The target is a DUF2914 domain-containing protein.

Target sequence: MNKIKLTTGLSMVAVLALGLGSPVLADEHGVYRAQFTTAVEEREPVDEIEELRNDHELVLFFTEFRDMEGHTLTHRWKHDGDVEAEVELTVGGPRWRTWSSKRLVPEWTGTWTVEVVDEDGDVHGSWSFEYIDQDEPPVVTDDNDGQDDNGGDY

Starting minibinder sequence: MIEILEINEAERYVEVRTEDGEIRRAYTDQLSDYENVTVFSRDDKYFVRLTGGNVIQTYRVEGLYPR

This is the structural model for those sequences.
């Protein structure tokens, strides 16, 4: 008897979600990788950022798609929940790296989000970074015991 | 009816007249790889859409402005 009956080990699903900390990491299909970065060189992101100080006026969103050749995926850029721009990208192969960029103005602080949306309107994932004032005093956070260069100690 | 008044590639905006008669702008990240510009509304906001280039791009009318 095949136990395809739903894999009712619901605790496994919860453990996977907790253990990975990244619910958007796909195994081998769909959105394989996605991240904000300050640059793309040789078709790879140079870093992965979760915040950006506002003396930097460009951010890129990098995605790698697997097994989505011929599909159109949209990078939907949002600021504090409002759609500001959308870039429709056609996947040209079985392992396809593509990215979009957003010019930023220092006054546009807050949460920037990109949703990856398919041609049916289904959201495949959502990623965010914080655009923060470079002159704002650092905020002490409980989830960072040390100083780091991500702007937590300024 | 919303009408396009100006497409300024150097300053990267599309200027429109909205239905209230006001003149408004959509600032773009790129305004050099397109063949057509259209205006539409979605969720009580206006957007411009650039088509015919390598990618299709959409920008909010009177959204965030570049400096």
């Amino acid at each position: 008897m095949n136990k395809i009956k739903l894999t009712t080990g619901l605790s496994m699903v919860a453990v996977l979600a907790l253990g990975l900390g990244s619910p958007v990491l796909a195994d081998e299909h769909g959105v394989y990788r996605a991240q904000f970065t300050t640059a793309v060189e040789e078709r790879e992101p140079v870093d992965e950022i979760e915040e950006l100080r506002n003396d930097h006026e460009l951010v890129l969103f990098f995605t790698e798609f697997r097994d989505m050749e011929g599909h159109t995926l949209t990078h939907r850029w949002k600021h504090d929940g409002d759609v500001e721009a959308e870039v429709e990208l056609t996947v040209g192969g079985p392992r396809w790296r593509t990215w979009s960029s957003k010019r930023l103005v220092p006054e546009w602080t807050g949460t920037w989000t990109v949703e990856v949306v398919d041609e049916d309107g289904d959201v495949h994932g959502s990623w965010s970074f914080e655009y923060i004032d470079q002159d704002e005093p650092p905020v002490v956070t409980d989830d960072n015991d040390g100083q780091d260069d991500n702007g937590g100690d300024y | 009816m919303i009408e396009i008044l100006e497409i300024n590639e150097a300053e990267r905006y599309v200027e429109v007249r909205t239905e209230d008669g006001e003149i408004r702008r959509a600032y773009t990240d790129q305004l050099s790889d397109y063949e057509n510009v259209t205006v539409f509304s979605r969720d009580d906001k206006y957007f411009v859409r650039l088509t015919g280039g390598n990618v299709i791009q959409t920008y909010r009318v009177e959204g965030l402005y570049p400096r």

All structures and binding outcomes here are computed predictions, not measurements.

For this binder, Tyr65→Leu is predicted to hinder binding relative to the starting design, which remains the reference. In a binder loop, Tyr65 hydrogen-bonds through its backbone to target Trp108, whereas Leu65 finds no lasting contact. Binder Leu64 also comes away from target His79, and binder Val55 from target Val87. Leucine has the same backbone groups, so it may act by changing how the loop sits.

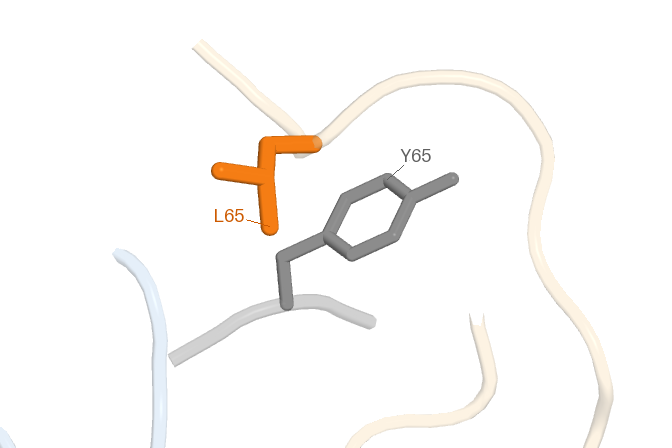
Tyr65→Leu, with the old side chain gray and the new one orange; target residues, blue in close-ups, are too distant to appear here. Only one of the repeated predictions is pictured each time, with dashes for its possible hydrogen bonds; the text counts only contacts that most of the models share.

Given Glu35→Lys, the design is expected to surpass the reference in binding the target, and it becomes the new reference. Neither side chain, on the binder's fourth strand, touches the target consistently. The pose shifts, however, and the backbone of binder Asp29 gains a hydrogen bond to target Arg103, so the charge reversal probably helps indirectly.

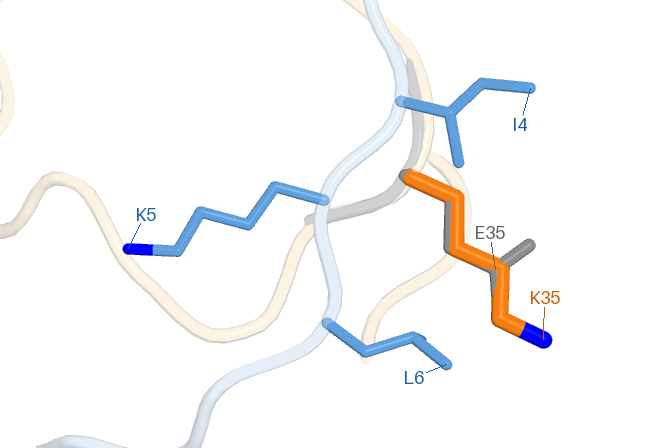
Glu35→Lys, shown with target Ile4, Lys5 and Leu6.

The binder with Thr58→Ile is a far weaker predicted hit than the reference. Thr58, on the binder's sixth strand, pairs backbone to backbone with target Glu86; with isoleucine, the binder cannot be placed reliably. Both side chains are β-branched and suit a strand, which suggests that threonine's hydroxyl or smaller size matters.

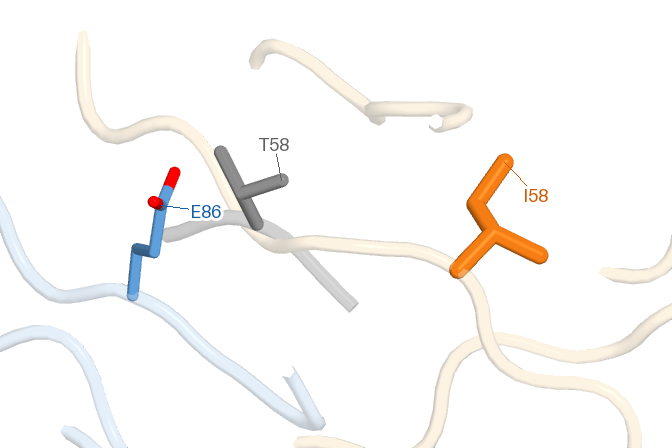
Thr58→Ile, overlaid on the reference pose beside target Glu86.

The Thr58→Lys mutant is classed as reducing predicted affinity. The backbone pairing with target Glu86 gives way to glancing contact with target Glu88 and Thr90. The pose moves, and binder Asp29 loses its salt bridge to target Lys102 and its hydrogen bonds to target Arg103. A positive charge near this acidic strand apparently cannot make up for the lost pairing.

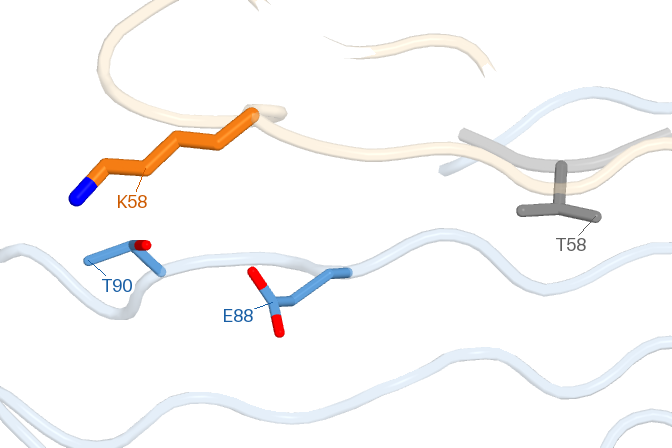
Thr58→Lys, shown with target Glu88 and Thr90.

For this binder, Tyr65→Phe is modelled as roughly binding-neutral, and tyrosine stays. In the current reference, Tyr65 only grazes target Trp108, and phenylalanine does likewise despite a shift in pose. The tyrosine hydroxyl seems to contribute little.

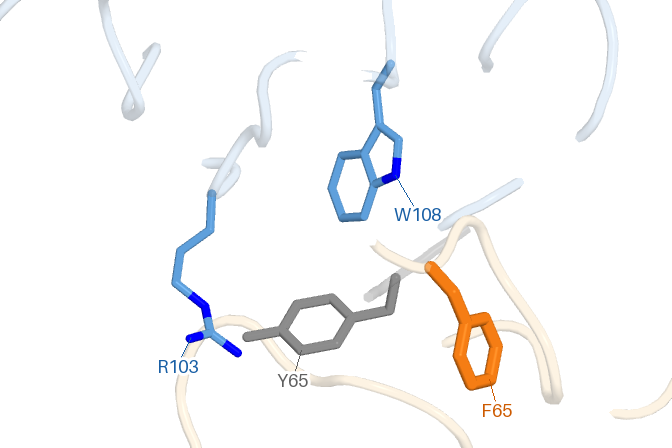
Tyr65→Phe, shown with target Arg103 and Trp108.

Given Gln30→Ala and Leu31→Glu together, the design is expected to bind better than the reference, and both substitutions carry forward. Neither loop position holds a steady target contact before or after. As the pose adjusts, neighbouring binder Asp29 gains a salt bridge to target Arg103, and binder Tyr65 recovers its backbone hydrogen bond to target Trp108. A more acidic loop may suit the target's basic Lys102 and Arg103, but the effects of the two substitutions cannot be separated.

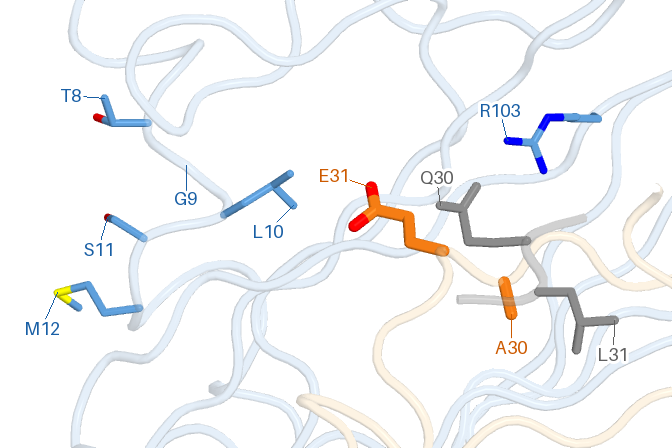
Gln30→Ala and Leu31→Glu, shown with target Thr8 through Met12 and Arg103.

The binder with Glu31→Phe is predicted to be a weaker hit than the new reference. Position 31 still makes no persistent target contact. Binder Arg60 gains a hydrogen bond to the backbone of target Val83, while binder Tyr65 loses its bond to target Trp108. These distant changes explain little; the loop may simply prefer an acidic side chain to a large hydrophobic one.

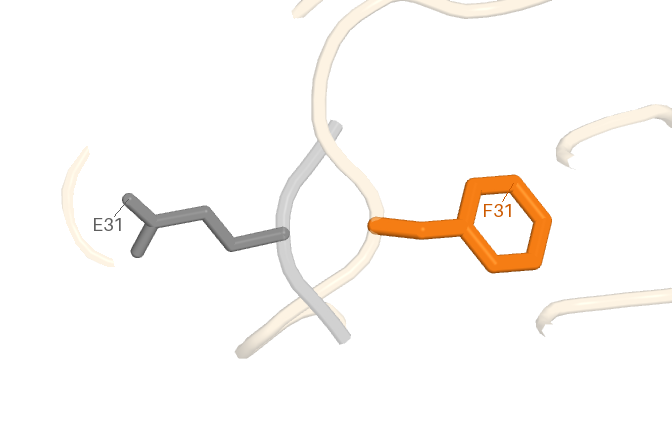
Glu31→Phe, with no target residue near enough to draw.

The Lys45→Gln mutant is computed to be affinity-reducing. Both residues, on the binder's fifth strand, only brush target Asp82, yet the backbone hydrogen bonds from binder Leu64 to target Glu84 and from binder Tyr65 to target Trp108 disappear. Lysine may offer a longer-range attraction to this acidic stretch that neutral glutamine lacks.

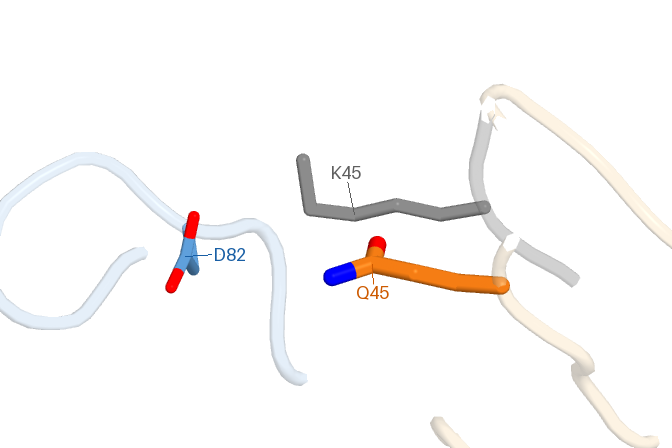
Lys45→Gln, shown with target Asp82.

For this binder, Asp29→Ile is predicted to hinder binding severely. From its loop, Asp29 rests against target Lys102 and Arg103, forms salt bridges with both and hydrogen-bonds to the Arg103 backbone. Isoleucine, with neither charge nor a side-chain acceptor, merely skims these residues and target Ser101. A new salt bridge between binder Lys45 and target Asp82 evidently does not compensate.

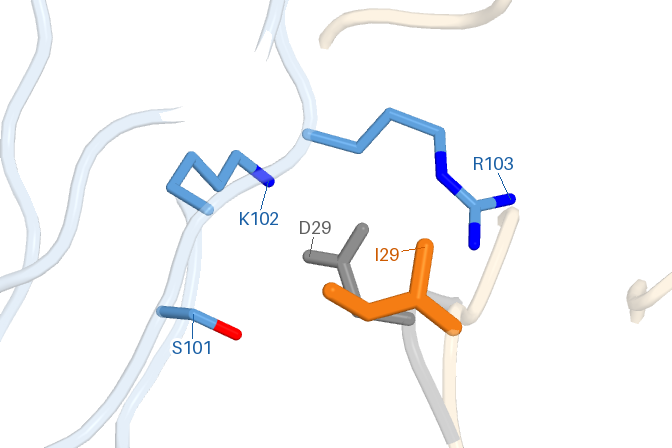
Asp29→Ile, shown with target Ser101, Lys102 and Arg103.

Given Asp29→Asn, the design is expected to fall short of the reference in binding. Aspartate's salt bridges and hydrogen bond are replaced by a light touch on target Lys102. Binder Lys45 and Arg60 gain bonds to target Asp82 and Val83, respectively, while binder Tyr65 loses its bond to target Trp108. Asparagine is nearly the same size as aspartate, so the negative charge is probably what counts.

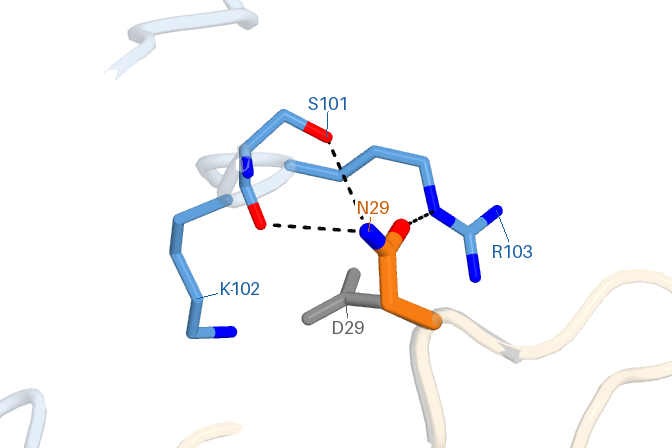
Asp29→Asn, shown with target Ser101, Lys102 and Arg103.

The binder with Tyr59→His is modelled as a much weaker hit than the reference. Tyr59, on the sixth strand, lies against target Ala85, whereas histidine scarcely reaches target Glu84. The pose changes, and binder Asp29 loses its salt bridge to target Lys102 and its bond to the target Arg103 backbone. The larger, less polar ring may help seat the whole binder.

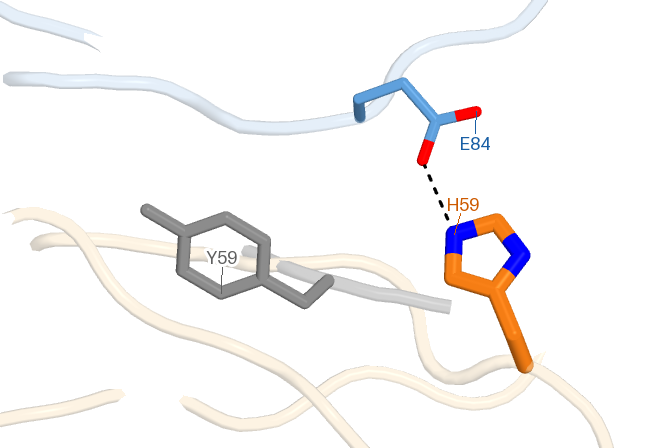
Tyr59→His, shown with target Glu84.

The Ile56→Asn mutant is classed as lowering predicted affinity. Like isoleucine, asparagine on the sixth strand pairs with the backbone of target Glu88 and nestles against that residue, and it even adds a hydrogen bond to it. However, binder Gln57 replaces Val55 against target Val87, and binder Tyr65 loses its bond to target Trp108. Asparagine's lower preference for strands may outweigh the extra bond.

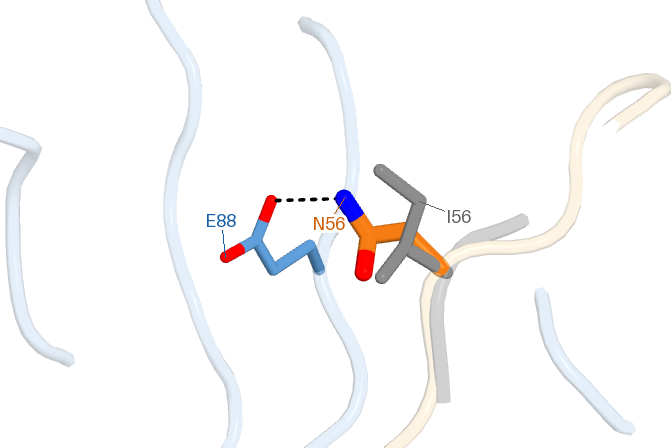
Ile56→Asn, shown with target Glu88.

For this binder, Tyr65→Arg is computed to hinder binding greatly. The backbone bond to target Trp108 is lost. Arginine instead lies against target Glu57, Arg103 and Val105, forming a salt bridge with Glu57 but bringing its positive charge close to Arg103. Binder Arg12 stops packing against target Arg103, and binder Asp29 loses its hold on target Lys102. The new charge seems to disrupt binding at this basic patch.

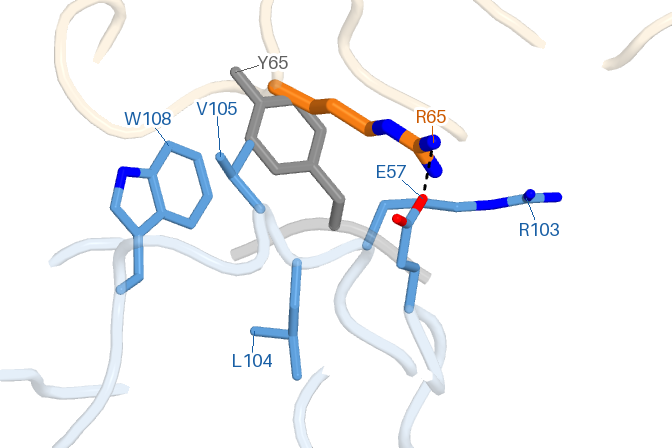
Tyr65→Arg, shown with target Glu57, Arg103, Val105 and Trp108.

Given Ile56→Tyr, the design is expected to bind less well than the reference. Pairing and packing with target Glu88 persist, with an added hydrogen bond from the binder backbone. But the pose shifts, binder Val55 leaves target Val87, and binder Tyr65 loses its bond to target Trp108. The bulky ring may fit the paired strands less well than β-branched isoleucine.

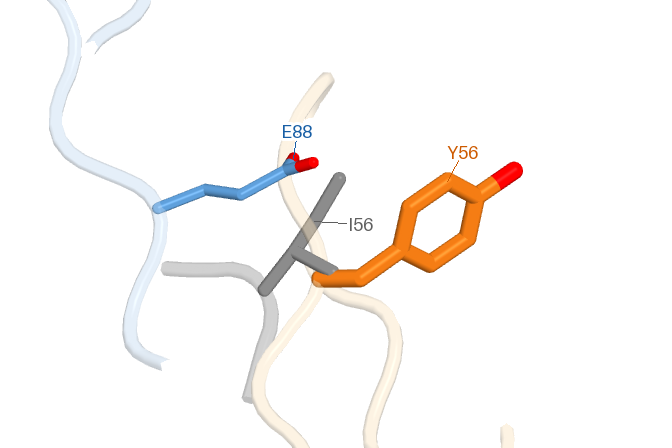
Ile56→Tyr, shown with target Glu88.

The binder with Tyr65→Ala is a stronger predicted hit than the reference and replaces it. Alanine keeps the backbone hydrogen bond to target Trp108, and binder Arg60 gains one to the backbone of target Val83. The ring thus appears dispensable, and a small side chain may let the loop settle more easily.

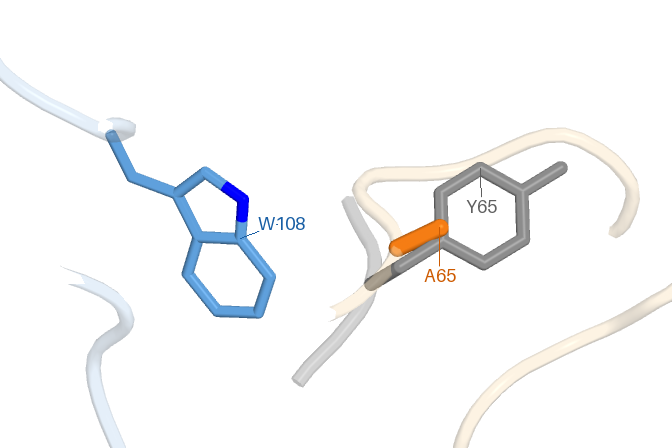
Tyr65→Ala, shown with target Trp108.

The Ile56→Leu mutant is predicted to be strongly affinity-reducing. Leucine retains isoleucine's pairing and packing with target Glu88, but the pose moves. Binder Arg49 loses its salt bridge to that glutamate, and binder Asp29 no longer packs against target Arg103. Leucine, asparagine and tyrosine all lack β-branching, a plausible shared cause, although the contacts do not explain why leucine costs so much.

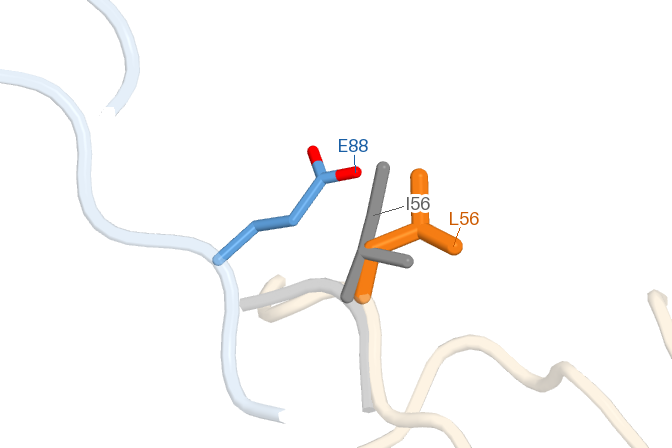
Ile56→Leu, shown with target Glu88.

The best design overall carries Gln30→Ala, Leu31→Glu, Glu35→Lys and Tyr65→Ala. It is predicted to bind far better than the starting design, with a confidently modelled interface.

Final sequence: MIEILEINEAERYVEVRTEDGEIRRAYTDAESDYKNVTVFSRDDKYFVRLTGGNVIQTYRVEGLAPR

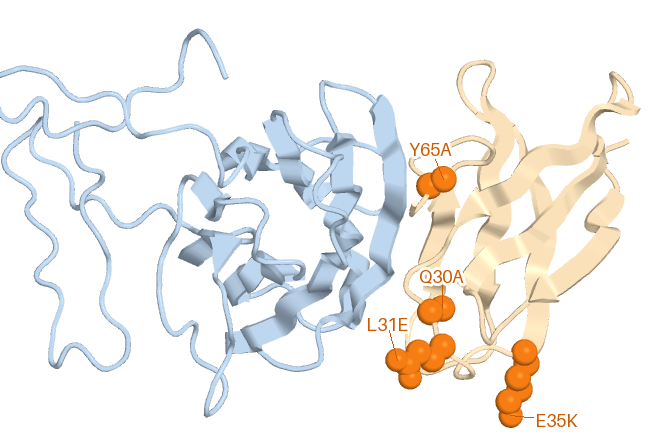
The final complex, with the target pale blue, the binder pale orange and the substituted side chains as orange spheres.

Against this target, the predictions favor a binder strand that pairs through the backbones of positions 56, 58 and 60 with target Glu88, Glu86 and Glu84. Side chains matter even there: β-branched isoleucine is preferred at binder position 56, threonine at 58, and tyrosine at 59 against target Ala85. Binder Arg42, Arg49 and Arg60 form salt bridges with those glutamates, and lysine is preferred to glutamine at 45, near target Asp82. Binder Phe47 and Val55 cover target Val83 and Val87, and binder Leu64 lies against target His79, Trp108 and Trp112, though these hydrophobic residues and the three arginines are not tested by substitution.

In the binder's loops, the predictions favor a negative charge at 29 for target Lys102 and Arg103, and a small residue at 65 whose backbone can reach target Trp108. Binder Lys35 and the Ala30–Glu31 pair appear to help without steady target contact. The changes to avoid are neutralizing position 29, putting phenylalanine at 31 or leucine or arginine at 65, and accepting a new local bond at the expense of contacts elsewhere in the interface.